# Antibody variants against SecB

The target is the preprotein translocase subunit SecB from Thermoproteota.

Target sequence: MPNIGFRIDSVRAERYSLEPVPQLNINMNVMFGKPEKKDDNYLLGFVIKIDCTPPVASIDIKGVVMVTPLNKDEAKALEEEFKKGVPYPLLLTIYSYTLPLVSLLSREMGIPPPIQPPQPPQQPKSLDYHV

Starting antibody Fv, with VH and VL each numbered sequentially: VH: EVQLVESGGGLVQPGRSLRLSCTASGFLFKWKNMSWVRQAPGKGLEWVAEIKTVKENYHTEYAESVKGRFTISRDDSKSIVYLQMNSLRTEDTALYYCTRVDIKQEGPQPTLYFSMDVWGKGTTVTVSS VL: DIQMTQSPSSVSASVGDRVTITCRASQSINSFLNWYQQKPGKAPKLLIYAASKLESGVPSRFSGSGSGTDFTLTISSLQPEDFASYFCQQSYSNTYTFGGGTKVEME

All structures, and the direction of every change in binding, are computed predictions that no measurement has confirmed.

## Step 1: VH K52Y

VH K52Y comes out about level in the prediction with the starting design, which remains the reference, meaning the best design so far. The lysine in CDR-H2 has no lasting contact with the target, whereas tyrosine reaches target P120. The pose also shifts: VH Q105 meets target Y88, while VL F32 leaves target P121. These gains and losses may simply cancel.

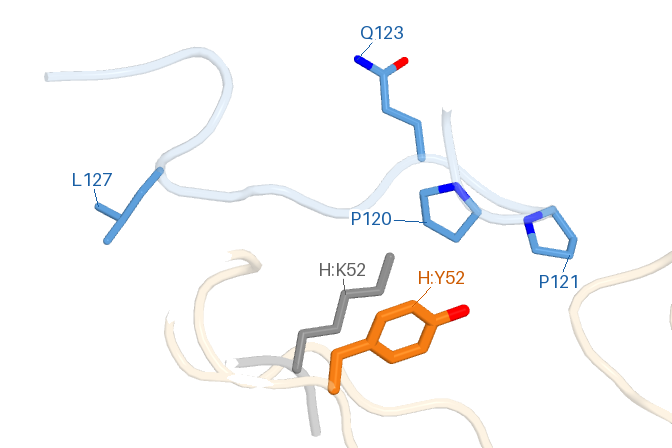
VH K52Y near target P120, P121 and Q123, with the old side chain in gray, the new one in orange and target residues in blue. Dashes in these pictures mark polar contacts in a single prediction; the text follows the consensus of the predictions, so the two can differ.

## Step 2: VH V54Y

The calculation shows no real preference for VH V54Y, so valine stays. This CDR-H2 valine makes no consistent target contact. The longer tyrosine lies against target M1, and VH W31 picks up target I4. Chain ends are often mobile, which may be why touching M1 from here brings so little.

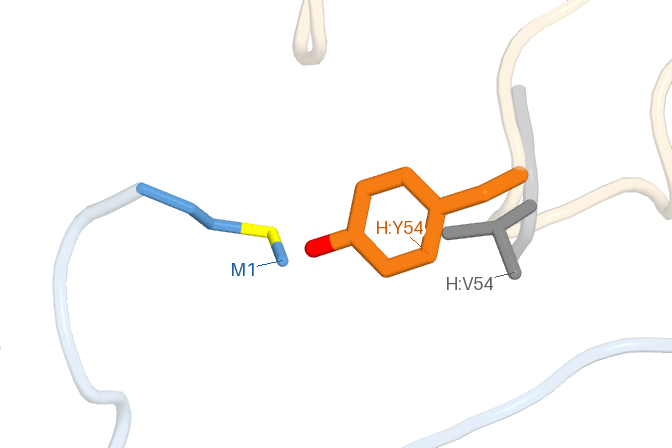
VH V54Y shown with target M1.

## Step 3: VH K55F

VH K55F is predicted to stabilize the complex, and this variant becomes the reference. In CDR-H2, the lysine rests against target P89 and L92 and forms a hydrogen bond with T93. Phenylalanine gives up that bond but still touches these helical residues, and it also reaches target M1 and I4. This largely nonpolar patch probably suits an aromatic ring better than a charged amine, which is costly to remove from water.

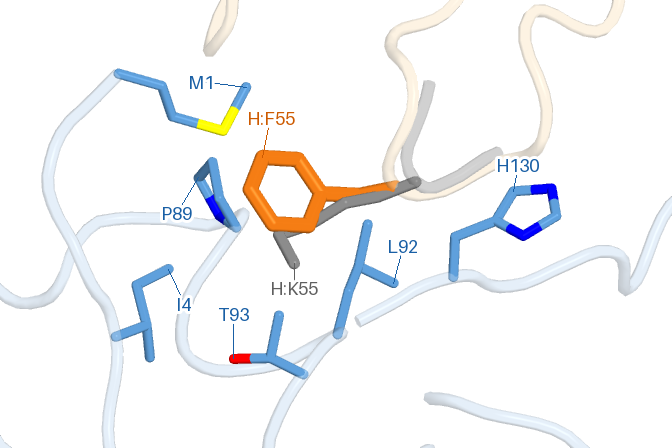
VH K55F among target M1, I4, P89, L92 and T93.

## Step 4: VL N94S

With VL N94S, the antibody is about as likely to bind as the reference, by the model, and the mutation is not kept. The asparagine in CDR-L3 leans on target P124, while the shorter serine only grazes Q122 and P124. Loosening this contact has no clear cost, suggesting that it contributes little.

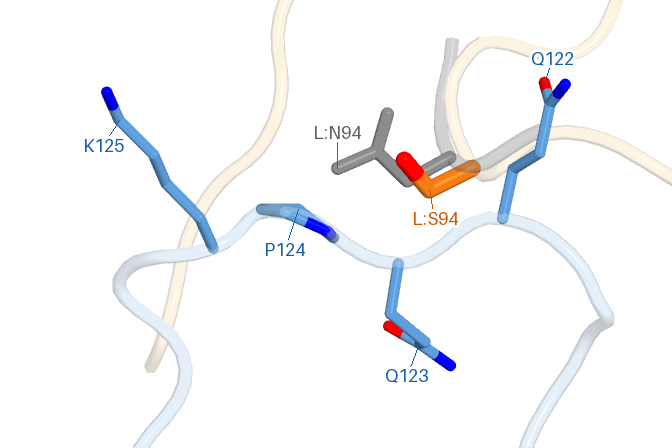
VL N94S beside target Q122, Q123, P124 and K125.

## Step 5: VL Y92W

VL Y92W leaves the predicted stability of the complex essentially unchanged, so the reference stands. The CDR-L3 tyrosine sits against target P121 and Q122, but tryptophan finds no lasting partner. A larger ring does not automatically bury more surface, and the contacts it gives up here appear dispensable.

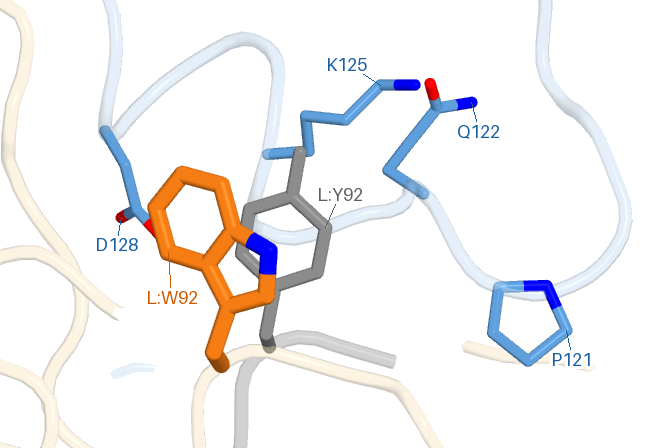
VL Y92W with target P121, Q122, K125 and D128.

## Step 6: VH F55Y

VH F55Y is disfavored by the calculation, and the reference keeps phenylalanine. Tyrosine preserves the contacts with target P89, L92 and T93 but loses those with M1 and I4. Its only chemical difference is a hydroxyl group, which may be too polar or too bulky to let the ring settle in the same way. Lysine also carries a polar tip and misses target M1 and I4, so the advantage of phenylalanine plausibly lies in a wholly nonpolar bridge between the target's N-terminus and the helix bearing P89.

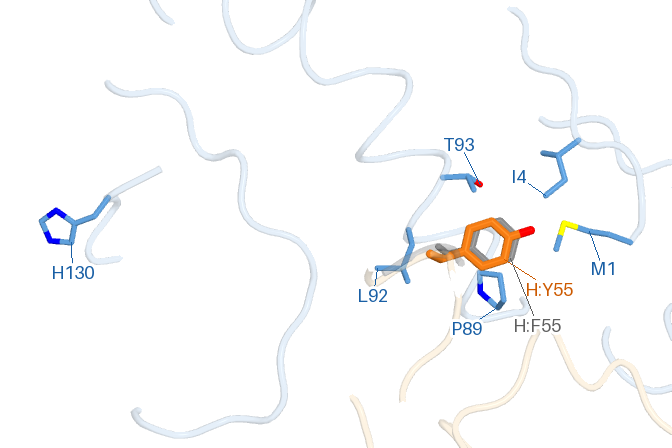
VH F55Y among target M1, I4, P89, L92 and T93.

## Step 7: VL Y92S

The prediction places VL Y92S roughly even with the reference, and tyrosine is retained. Removing the ring reduces the contacts with target P121 and Q122 to a faint brush against Q122. Since tyrosine, tryptophan and serine all fare similarly, side-chain size seems to matter little at this position.

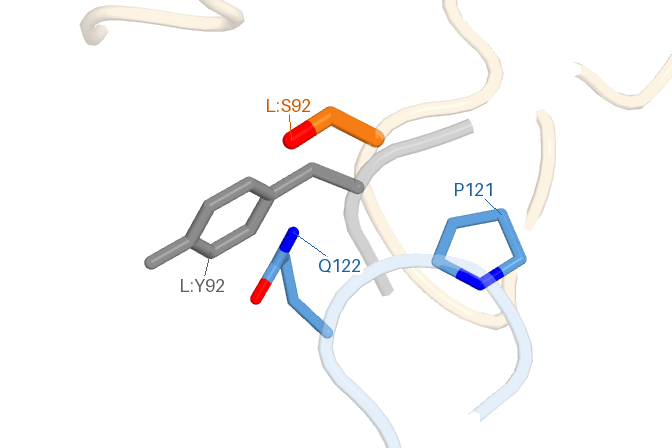
VL Y92S next to target P121 and Q122.

## Step 8: VL N94W

VL N94W is neither clearly favored nor disfavored by the calculation and is not carried forward. Where asparagine touches target P124, tryptophan lies against P120 and Q122. Aromatic rings often pair well with proline, but here one loop contact seems merely to replace another of similar value.

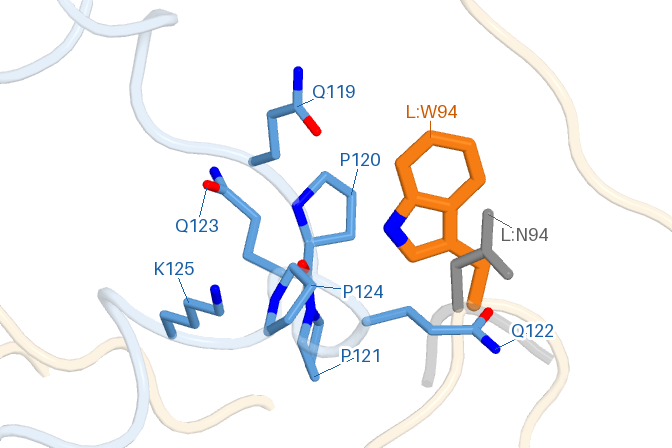
VL N94W along the target segment from Q119 to K125.

## Step 9: VH F114A

VH F114A comes out ahead in the prediction and joins VH K55F in the reference. The phenylalanine in CDR-H3 touches target P120, whereas alanine has no persistent target contact. Elsewhere, VH E56 gains a contact with target Y88, while VH F55 loses target T93 and VL Y92 loses target Q122.

These contacts alone do not explain the improvement. One possibility is that removing a bulky ring lets the neighboring antibody loops sit more comfortably against the target.

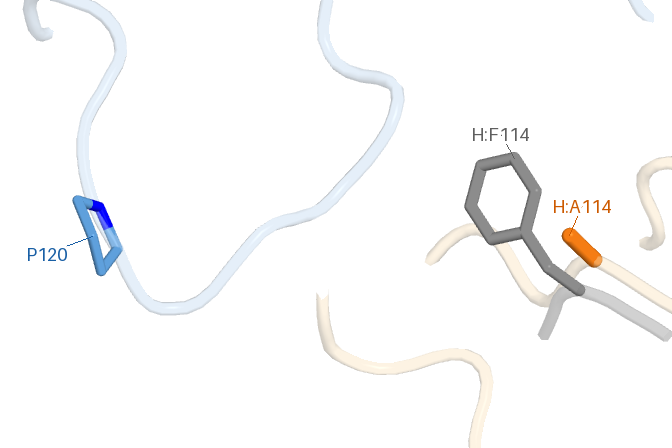
VH F114A shown with target P120.

## Step 10: VL S93L

By the model, VL S93L makes binding about as likely as before, and the reference is unchanged. The CDR-L3 serine only skims target Q122, and leucine finds no regular partner for its nonpolar side chain. A salt bridge between VH D117 and target K84, also seen in the starting design, reappears without a clear overall benefit.

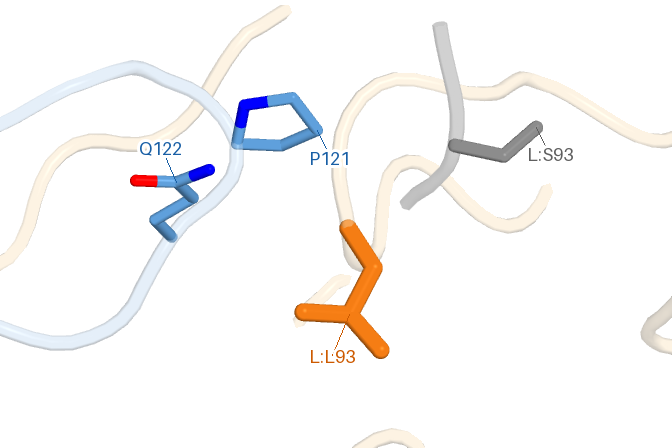
VL S93L near target P121 and Q122.

## Step 11: VH P110L

VH P110L is predicted to destabilize the complex, so proline stays. This CDR-H3 proline rests on target L91, while leucine touches target F32 instead. The backbone hydrogen bond between VH P108 and target V30 disappears. VH W31 gains a contact with target E81 and VH D117 forms its salt bridge with target K84, but these do not compensate. Proline restricts the backbone, and it may hold the loop in the shape needed to pair with the target strand at V30.

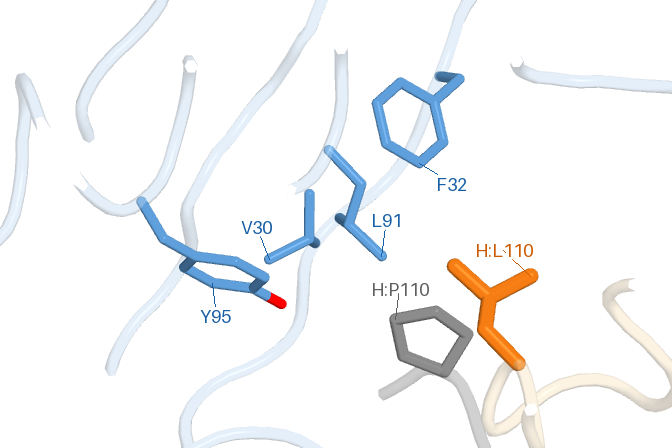
VH P110L with target V30, F32, L91 and Y95.

## Step 12: VH Q105I

The calculation favors VH Q105I, which enters the reference alongside VH K55F+F114A. The CDR-H3 glutamine forms a hydrogen bond to the backbone of target V86 and touches L91. Isoleucine cannot make that bond, but it nestles against both V86 and L91, and its branched hydrocarbon is probably a better match for these aliphatic neighbors.

VH W31 also gains contacts with target E81 and L90, and the salt bridge from VH D117 to target K84 returns. Part of the benefit may therefore arise away from the mutated residue.

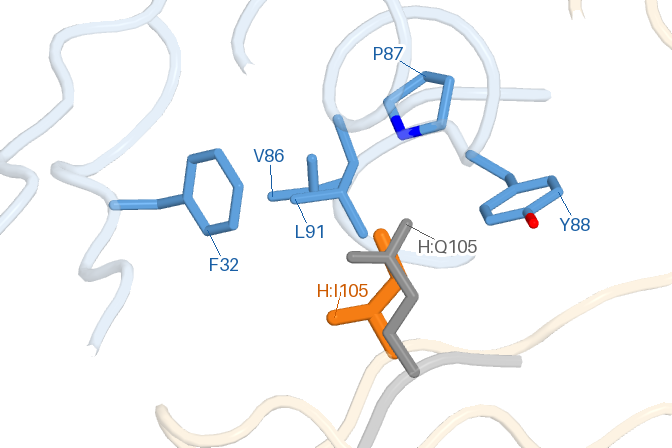
VH Q105I among target F32, V86, P87, Y88 and L91.

## Step 13: VH R100S

VH R100S roughly ties with the reference in the prediction and is not adopted. The arginine in CDR-H3 places a positive charge near target K84, and serine removes that pairing without making a contact of its own. Meanwhile, VL F32 meets target Q123 and VH W31 loses target E81. The repulsion may be weak to begin with, or its relief may be offset by the other changes.

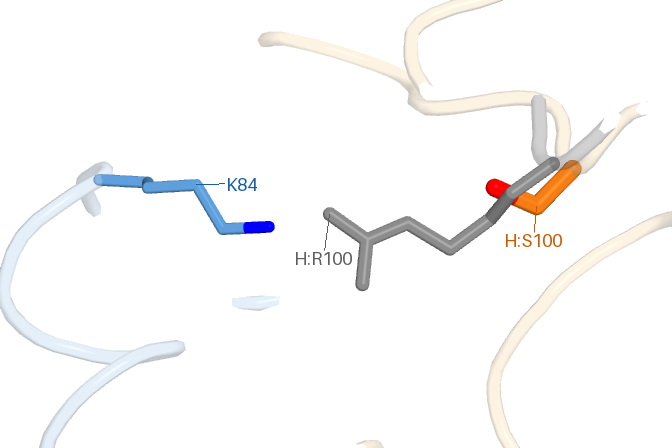
VH R100S shown with target K84.

## Step 14: VH I103V

Predicted stability is about the same with VH I103V, and the reference keeps isoleucine. At this CDR-H3 position, both side chains lie against the ring of target Y88. Valine is one carbon smaller but still branched and nonpolar, which appears sufficient to preserve the interaction.

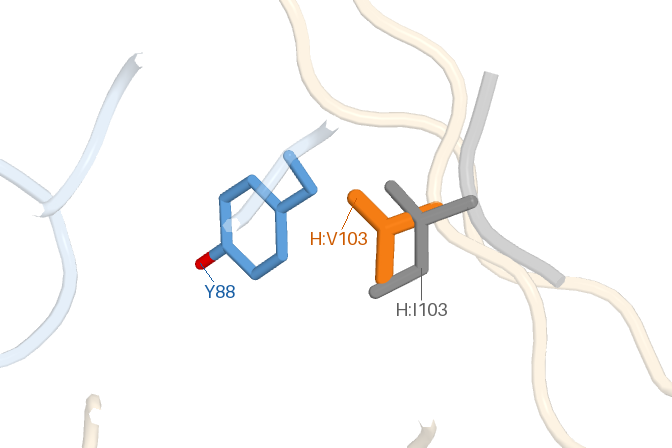
VH I103V beside target Y88.

## Step 15: VL F32Y

VL F32Y is essentially neutral in the calculation, leaving the reference as it is. Neither phenylalanine nor tyrosine holds a lasting target contact at this CDR-L1 position. Unlike at VH position 55, the added hydroxyl presumably has no snug nonpolar contact to disturb.

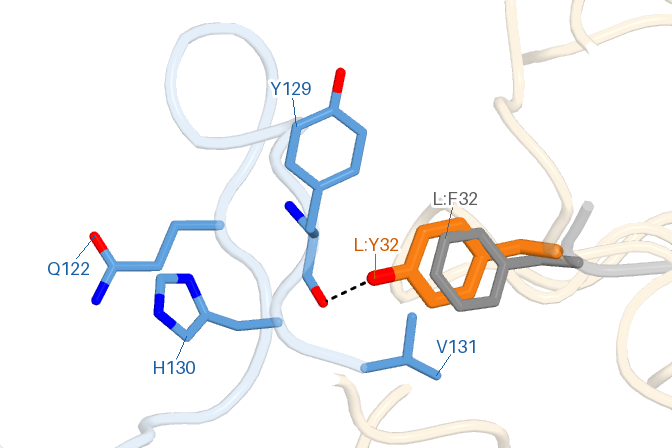
VL F32Y with target Q122, Y129, H130 and V131.

## The final design

The best design overall carries VH K55F+F114A+Q105I, with VL unchanged, and it comes out far ahead of the starting design in the prediction. Its interface is modelled with confidence.

Final sequence: VH: EVQLVESGGGLVQPGRSLRLSCTASGFLFKWKNMSWVRQAPGKGLEWVAEIKTVFENYHTEYAESVKGRFTISRDDSKSIVYLQMNSLRTEDTALYYCTRVDIKIEGPQPTLYASMDVWGKGTTVTVSS VL: DIQMTQSPSSVSASVGDRVTITCRASQSINSFLNWYQQKPGKAPKLLIYAASKLESGVPSRFSGSGSGTDFTLTISSLQPEDFASYFCQQSYSNTYTFGGGTKVEME

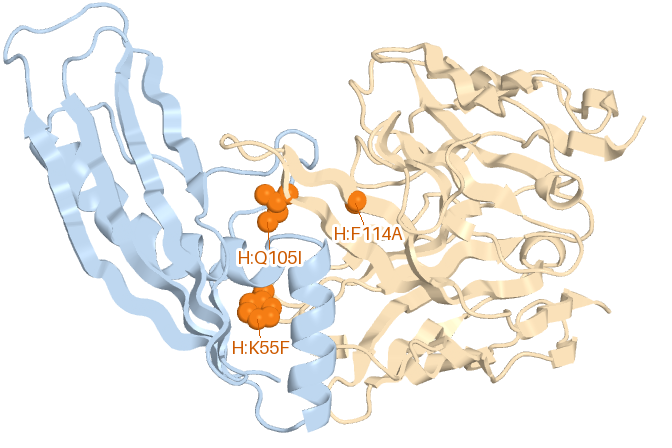
The whole final complex, with the target in pale blue, the antibody in pale orange and side chains that differ from the start as orange spheres.

## What this target wants from a binder

The predictions favor an interface carried by VH, with nonpolar side chains covering the target's N-terminus and the stretch from V86 to L92. Phenylalanine is preferred at VH 55, where it spans target M1, I4, P89 and L92, and isoleucine at VH 105, against target V86 and L91. VH 114 does better with a small alanine than with phenylalanine. Proline is preferred to leucine at VH 110, probably because it supports the backbone bond from VH P108 to target V30. At VH 103, either isoleucine or valine serves against target Y88.

Other positions contribute to the modelled interface, although no mutation tests them. VH W31 fills a broad, mostly nonpolar site that includes target I4, V67, L78 and P89, and VH L28 lies against target P2, A77 and L78. VH E56 and L112 both meet target Y88. Salt bridges join VH K32 to target E81 and VH D117 to target K84.

The predictions argue against a charged or hydroxyl-bearing tip at VH 55, as in lysine or tyrosine, against aromatic bulk at VH 114, and against trading the proline at VH 110 for leucine. They show little to gain from the mutations tried at VH 52, 54 and 100, or from adjusting VL contacts with the target's proline-rich tail.